A minibinder for a nuclear transport factor 2 family protein

The target was a nuclear transport factor 2 family protein from Erythrobacteraceae, or possibly one domain of it: MFSWLTKSRLQTARAFVEAMNGRDFAQIKNYLADDVRFIDSSGRELQSADKCLELFHRLLATAPDLQIEIGAIAERGNDILISGRSKTSTAELRGASQWRAKVEGGKIIEWQMYSNRLTPSLILLLMKDES

The starting design was a 72-residue minibinder: MLTREEIIEIFIEAAKDYLGEDVDEDEVREILDEIEEEELQSMYEFGERIDGNPDAYDFALITIEQKLEENQ

Folding the sequences together gives this model.
């Protein structure tokens, strides 16, 4: 019975995207490991769930209509790969996007974003005063 | 920037390398032909910019695999 309640790594990554789309920050926090690593499209890194939550709050405040549309999601080795689109009226954040996740124990331990060529570093854009 | 057709040929070869030489190239091409230009370019561009992880074309490959499964 309890094994049937365990989410797969793929289902965890999908549920995290759904939590972001729903602005459900309680669930966003629930899916983040305490020591999660976020890596933006420039290769810059942000660590800890608290810092990642701050980033996500700023992102969704900057682009309140942002929705992540999953086109394909699959396991590749130890990674979950997501190909899709960021849909928003905020032009700098719009377009085709890809993500890579590592999941352990039902939590995201690593989340890497790949934006198209139009987007500057998300960390620099949203967190520059936090360095 | 590569043309759409150049990218499609690259992704067909990547599909053969990863999914097997016996993959149905015509079906793969049909799948790729339906991908919007911006998305196709994005898959290729990110593959070119990512050193080592994931494999350069893995995002295109997961899309192809999903569509092949849906077409069965």
């Amino acid at each position: 019975m309890f094994s049937w309640l365990t989410k797969s790594r793929l289902q965890t990554a999908r549920a995290f995207v759904e939590a972001m789309n729903g602005r459900d920050f309680a669930q966003i926090k629930n899916y983040l490991a305490d020591d999660v690593r976020f890596i933006d499209s420039s290769g810059r890194e942000l660590q800890s769930a608290d810092k990642c939550l701050e980033l996500f709050h700023r992102l969704l405040a900057t682009a309140p209509d942002l929705q992540i549309e999953i086109g394909a999601i699959a396991e590749r080795g130890n990674d979950i790969l997501i190909s899709g689109r960021s849909k928003t009226s905020t032009a700098e954040l719009r377009g085709a996007s890809q993500w890579r996740a590592k999941v352990e124990g039902g939590k995201i331990i690593e989340w890497q974003m790949y934006s198209n060529r139009l987007t500057p570093s998300l960390i620099l854009l949203l967190m520059k005063d936090e360095s | 920037m590569l043309t759409r057709e150049e990218i499609i040929e690259i992704f067909i070869e990547a599909a053969k390398d990863y999914l097997g030489e016996d993959v149905d190239e015509d079906e793969v091409r049909e799948i790729l032909d339906e991908i919007e230009e911006e998305e196709l370019q994005s898959m290729y561009e990110f593959g070119e910019r990512i050193d080592g992880n994931p494999d350069a074309y893995d995002f295109a490959l997961i899309t192809i695999e999903q569509k092949l499964e849906e077409n069965q």

The site lay mostly on the target's strands. It combined the nonpolar A72, I73, A74, L81 and I82 with the polar Q98 and the aromatic Y114, and included arginines such as R76 and R85. The binder met it chiefly through helix 3, helix 4 and the loop between them. All structures and binding outcomes described here were computed, and none has been measured.

Trial 1 made D58->L in binder helix 4, where the aspartate packed against target L81. The mutant was predicted to bind worse than the starting design. No reliable pose emerged, so the cause was unclear, but placing leucine beside a target leucine brought no predicted reward.

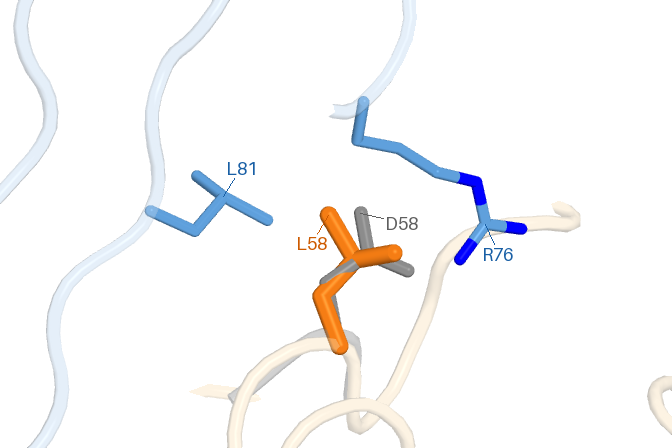
D58->L with target R76 and L81, showing the old side chain in gray, the new one in orange and target residues in blue. Here and below, any dashes link polar atoms that lie close in one sampled model; the discussion ignores those that don't recur across predictions.

Trial 2 made F59->L in the same helix. The phenylalanine rested against target L81, I82, Q98, W99 and Y114. Predicted affinity was lower, and the binder could not be placed with confidence. Leucine is smaller and lacks a flat ring, so it probably could not cover this broad patch.

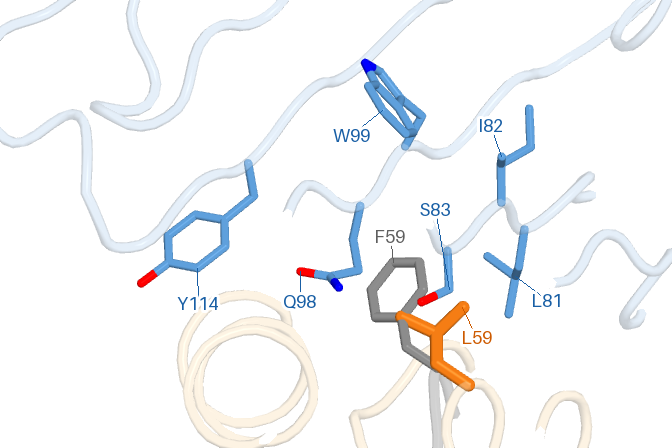
F59->L with target L81, I82, S83, Q98, W99 and Y114.

In trial 3, E45->I replaced a glutamate in binder helix 3 that had no consistent contact with the target. Predicted affinity was essentially unchanged. The isoleucine found no steady partner either, which may explain the indifference. Elsewhere, binder D58 formed a salt bridge with target R76.

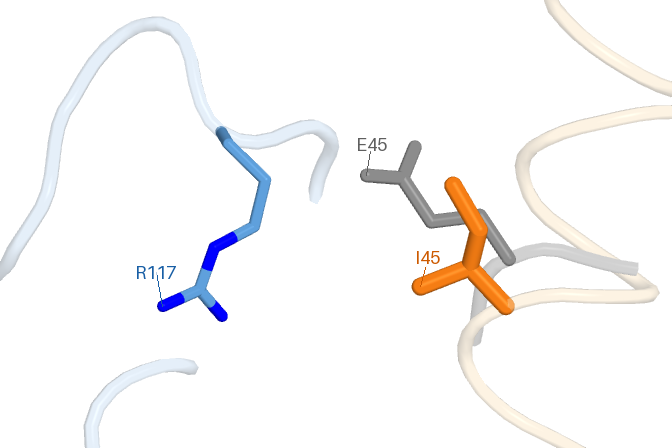
Binder mutation E45->I with target R117.

Trial 4 made I50->V, shortening a binder loop residue that leaned on target Y114. The design was predicted to bind about as well as before. Valine lost that contact, while binder D58 again paired with target R76. The packing from the extra carbon was apparently dispensable or compensated.

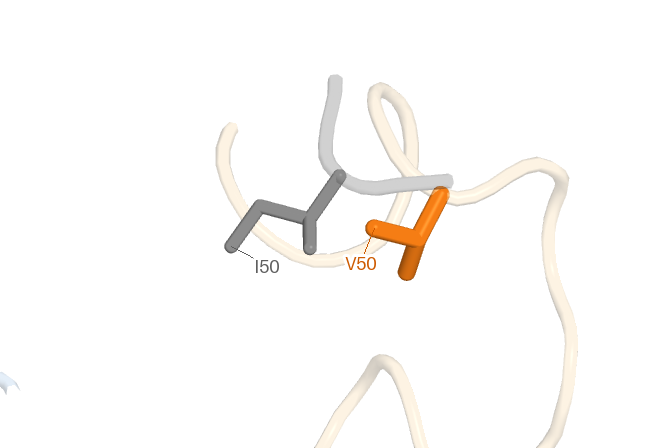
I50->V, with the old binder laid onto the new pose and no target residue near enough to draw.

Trial 5 reversed a charge with E36->K, at a binder loop position that only grazed target R85. There was little change in predicted affinity. The lysine put a positive charge near the arginine, while binder E45 gained a hydrogen bond and packing with target Y114, and binder F46 reached target W99. Those gains may have offset the repulsion, or it may have been weak at this edge.

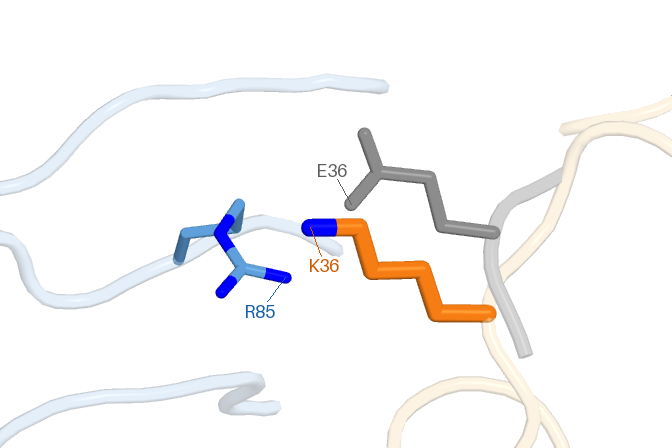
E36->K with target R85.

Trial 6 combined E36->R with E38->A. Binder E36 brushed target R85, and E38, in helix 3, lightly touched target R85, G95, A96 and N116. Predicted binding again held level. The new arginine packed against R85 despite their like charges, and the alanine kept only a glancing contact with N116. Binder E39 shifted from target A96 to S97, and binder Q66 gained a hydrogen bond to the backbone of target I73. Neither replaced glutamate seemed essential in this background, and the starting design remained the running best.

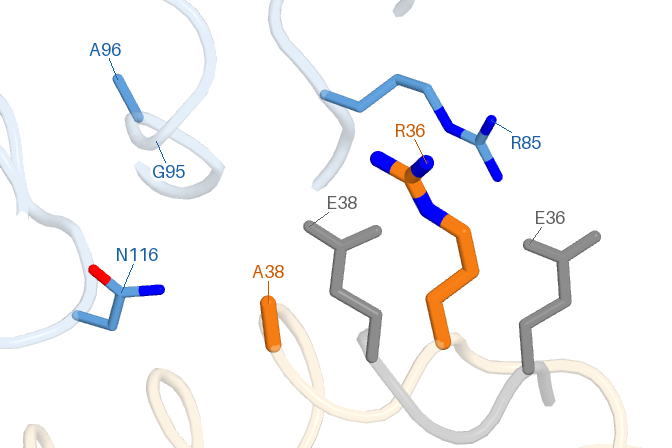
E36->R and E38->A with target R85, G95, A96 and N116.

Trial 7 made F46->N in binder helix 3, where the ring packed against target Y114. This design was predicted to bind better and became the running best. Asparagine kept the Y114 contact and added a hydrogen bond to target Q98, while binder F59 extended its packing to target S83. A compact amide probably suited this spot because it could pair with the glutamine and still fit against the tyrosine.

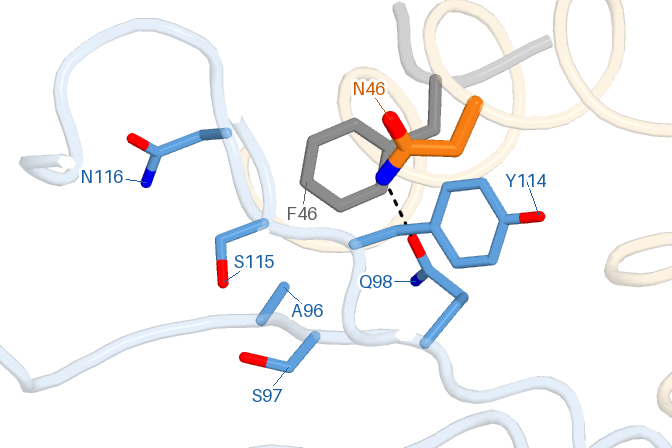
F46->N with target A96, S97, Q98, Y114, S115 and N116.

Trial 8 made L61->F in binder helix 4, at a leucine that only skimmed target R76. Predicted affinity fell below that of the running best. The ring packed on R76, and binder D58 formed a salt bridge with the same arginine. These added contacts did not explain the loss, though the bulkier residue may have fitted the binder's own fold less well.

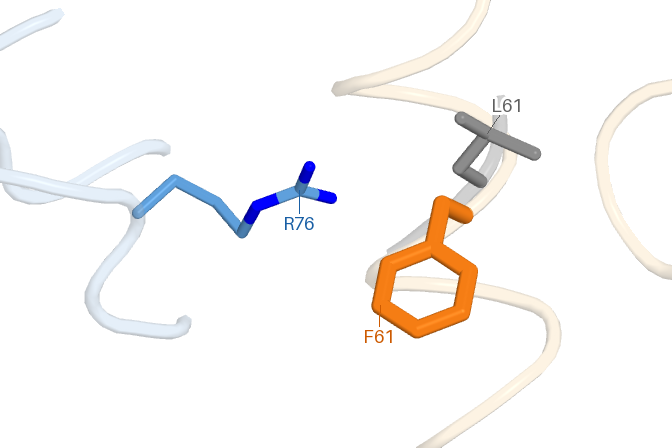
L61->F with target R76.

Trial 9 paired N46->H with L61->F. The binder's asparagine hydrogen-bonded to target Q98 and packed on Y114, and the leucine lay at the fringe of target R76. The pair was predicted to bind far worse. Histidine retained both contacts and added packing and a hydrogen bond to the backbone of target S115, while phenylalanine hardly reached R76. Since L61->F alone had cost less, histidine probably added to the damage, although it was not tested alone and its contacts showed no obvious fault.

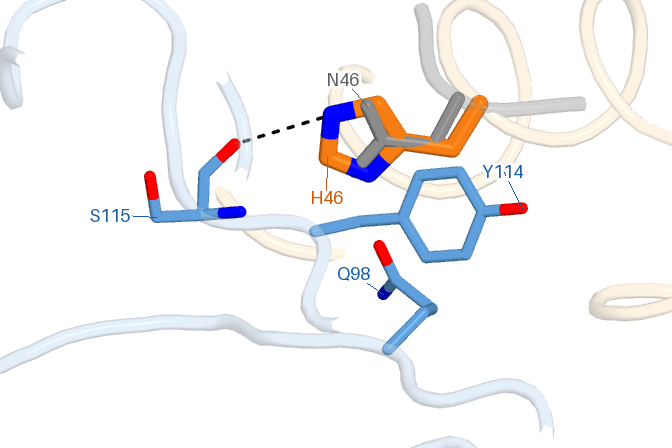
N46->H with target Q98, Y114 and S115.

In trial 10, E65->L replaced a glutamate in binder helix 4 that formed a salt bridge with target R76. Predicted affinity stayed about the same. Leucine made no lasting contact, but binder D58 took up a salt bridge with R76, and binder R49 hydrogen-bonded to the backbone of target S115. One acidic partner for the arginine may simply have stood in for another.

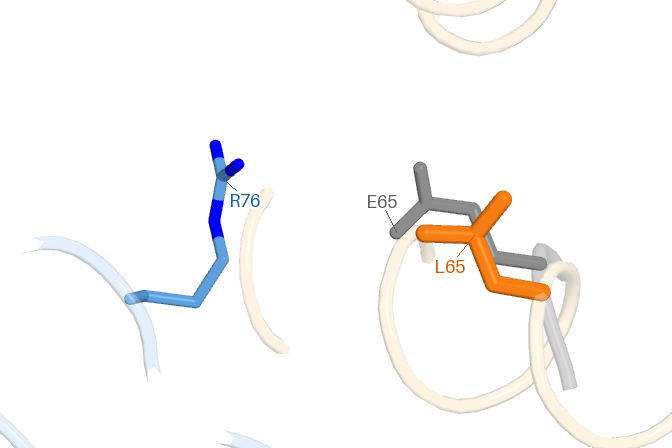
E65->L with target R76.

Trial 11 made D58->Q, replacing the binder aspartate that lay against target L81. Predicted affinity was higher, and this design, carrying N46 and Q58, became the running best. The glutamine packed on target R76 and hydrogen-bonded to it. Binder I62 gained packing on target I82 and binder R49 bonded to the target S115 backbone, although binder D51 came near the like-charged target E110. Glutamine may have helped by engaging the arginine and letting the helix settle. Loss of charge alone seemed insufficient, given the result with leucine.

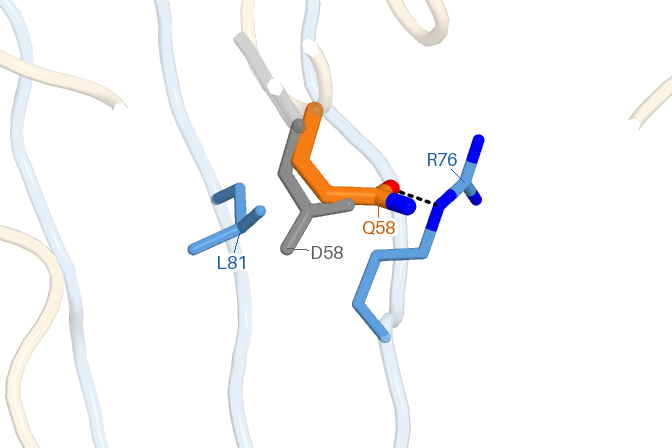
D58->Q with target R76 and L81.

Trial 12 made N46->L, exchanging the binder amide that bonded to target Q98 and rested on Y114 for a hydrocarbon of similar size. The design was predicted to bind much worse. Leucine packed against both residues but could not form the hydrogen bond. Binder F59 gained contact with target W99, but binder E38 lost a salt bridge to target R85 and its packing and backbone hydrogen bond with A96. The position seemed to need polarity as well as a suitable shape.

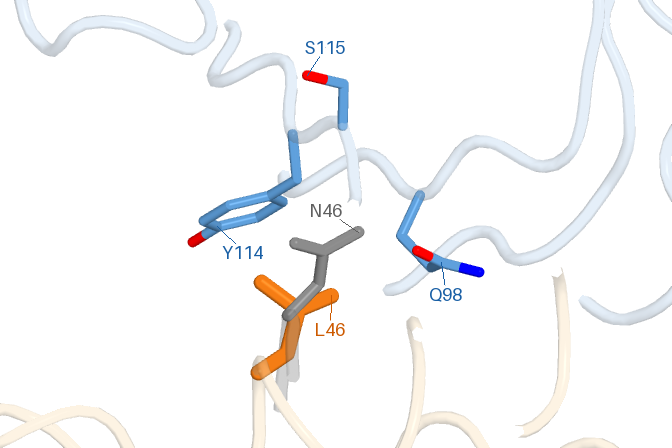
N46->L with target Q98, Y114 and S115.

Trial 13 introduced S42->M and M43->V in binder helix 3. The serine hydrogen-bonded to target Q98, and the methionine lightly touched target S83 and Q98. Predicted affinity dropped sharply. M42 gave up the hydrogen bond and packed on target A96, S115 and N116, while V43 remained marginal. Binder E38 again lost its hold on target R85 and A96. The long side chain at 42 may have displaced the helix, but valine also favors helices less than methionine does, and the two effects could not be separated.

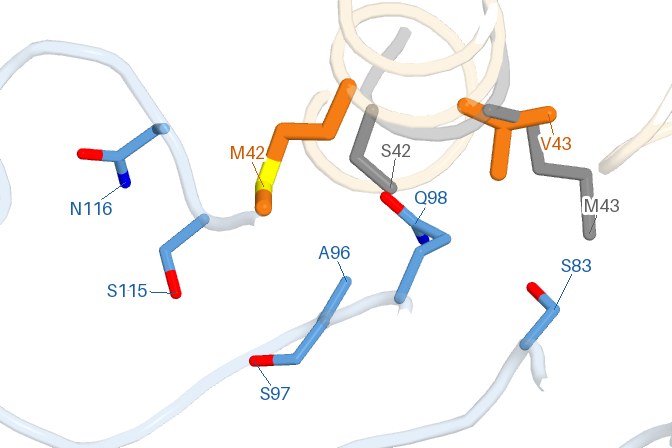
S42->M and M43->V with target S83, A96, S97, Q98, S115 and N116.

Trial 14 made I62->E in binder helix 4. The isoleucine sat against target A72, A74, R76, L81 and I82. The mutant was predicted to bind far worse and had no dependable pose. Burying a carboxylate in this largely nonpolar patch probably cost more than the nearby arginine could repay.

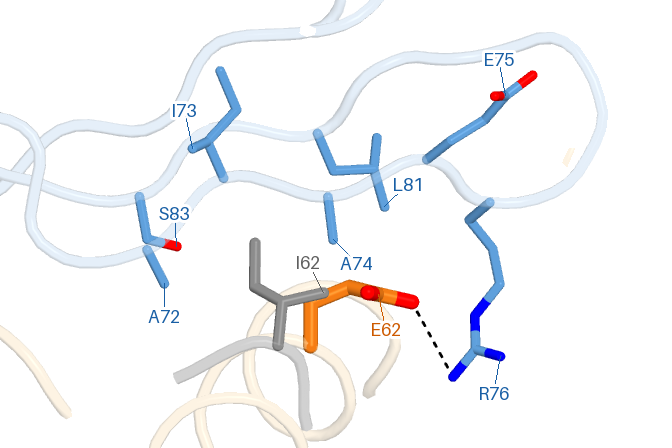
I62->E with target A72, I73, A74, E75, R76, L81 and S83.

Trial 15 combined Q58->A and Q66->N in binder helix 4. Q58 bonded to and packed on target R76, while Q66 packed on target A72 and hydrogen-bonded to the backbone of G71. The pair was predicted to bind better and became the running best. Alanine only grazed R76 and L81, and asparagine kept the A72 contact while moving its hydrogen bond to the I73 backbone.

Further away, binder N46 and R49 gained backbone hydrogen bonds with target Y114 and Q112, respectively, and binder I50 packed on target L81. Binder R49 lost its contacts with target Y114 and S115, and binder E65 lost its salt bridge to target R76. The shorter side chains may have allowed a closer fit, though neither mutation could be credited alone. The hydrogen bond from Q58 was evidently not indispensable.

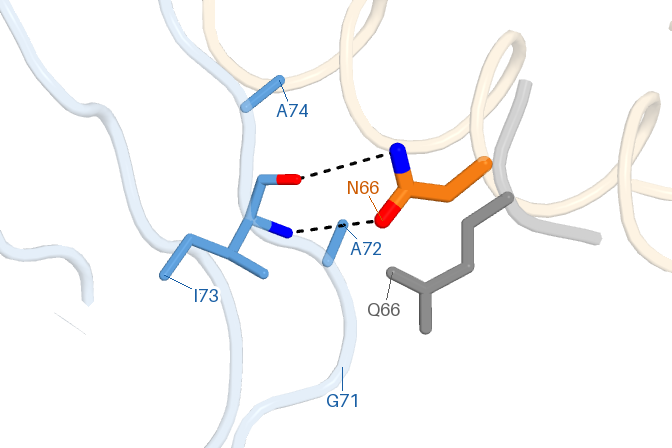
Q66->N with target G71, A72, I73 and A74.

Trial 16 made P54->L in the binder loop before helix 4, where the proline had no steady target contact in the running best. Predicted affinity was much lower. Leucine made no steady contact either, yet the backbone hydrogen bonds of binder N46 and R49 disappeared, along with the packing of binder I50 on target L81. Proline restricts the backbone, and it probably held the loop in a shape that supported those contacts.

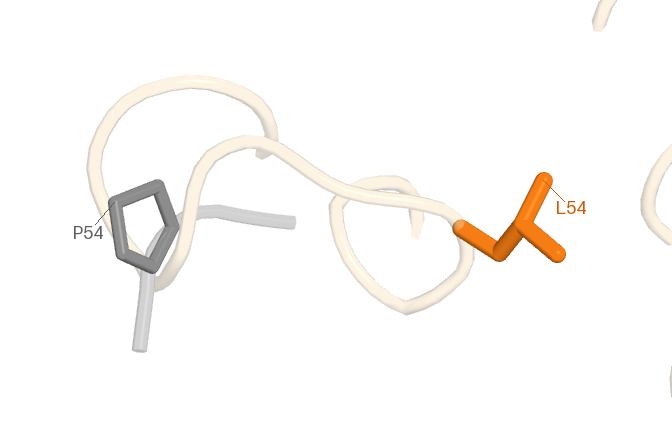
P54->L, with the old binder laid onto the new pose and no target residue within drawing range.

Trial 17 made N46->Q, lengthening by one carbon the binder residue that hydrogen-bonded to target Q98 and both packed on and made a backbone bond with Y114. This design was predicted to bind far worse. Glutamine packed against both residues but made neither hydrogen bond. Binder R49 lost its backbone bond to target Q112, and binder D51 lost its salt bridge to target R37 while also leaving the like-charged target E45. The same amide on a longer side chain was probably out of register with its partner.

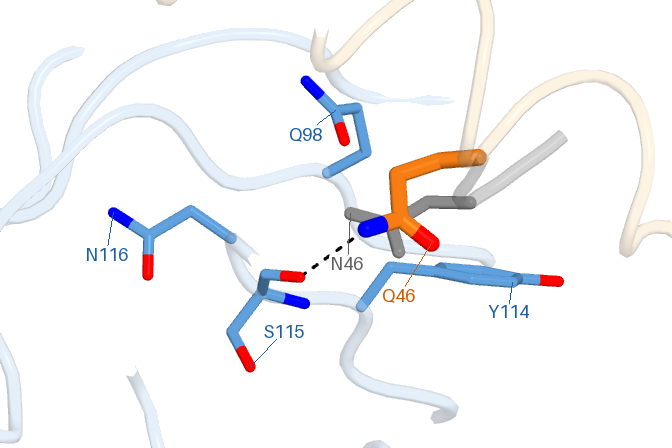
N46->Q with target Q98, Y114, S115 and N116.

The best design overall was that of trial 15, which differed from the start by F46->N, D58->A and Q66->N. It was predicted to bind far better than the starting design, with a confidently modelled interface.

Its sequence was: MLTREEIIEIFIEAAKDYLGEDVDEDEVREILDEIEEEELQSMYENGERIDGNPDAYAFALITIENKLEENQ

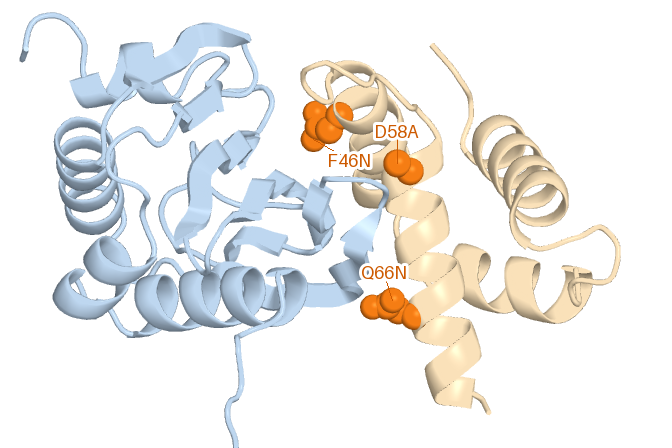
The final complex, with the target in pale blue, the binder in pale orange and side chains that differ from the start as orange spheres.

For this target, the predictions favored a nonpolar core on binder helix 4, with aromatic F59 over target L81, I82 and Y114, and I62 against the patch from A72 to A74. Shrinking the first or charging the second was unfavorable. On helix 3 they favored compact polar residues facing target Q98, with serine at 42 and especially asparagine at 46, which outperformed every design carrying a larger or nonpolar replacement. They also favored proline at binder position 54, and alanine at 58 together with asparagine at 66, which bonded to the target backbone.

Around this center, the final model paired binder E38 and E39 with target R85, binder E45 with target R117, binder D51 with target R37, and binder D55 with target R76, although none of these salt bridges was shown to be necessary. Binder positions 36, 45, 50 and 65 tolerated the changes tried in earlier backgrounds. The predictions argued against adding nonpolar bulk merely to gain contact, as with leucine at 58, phenylalanine at 61, or methionine at 42 combined with valine at 43.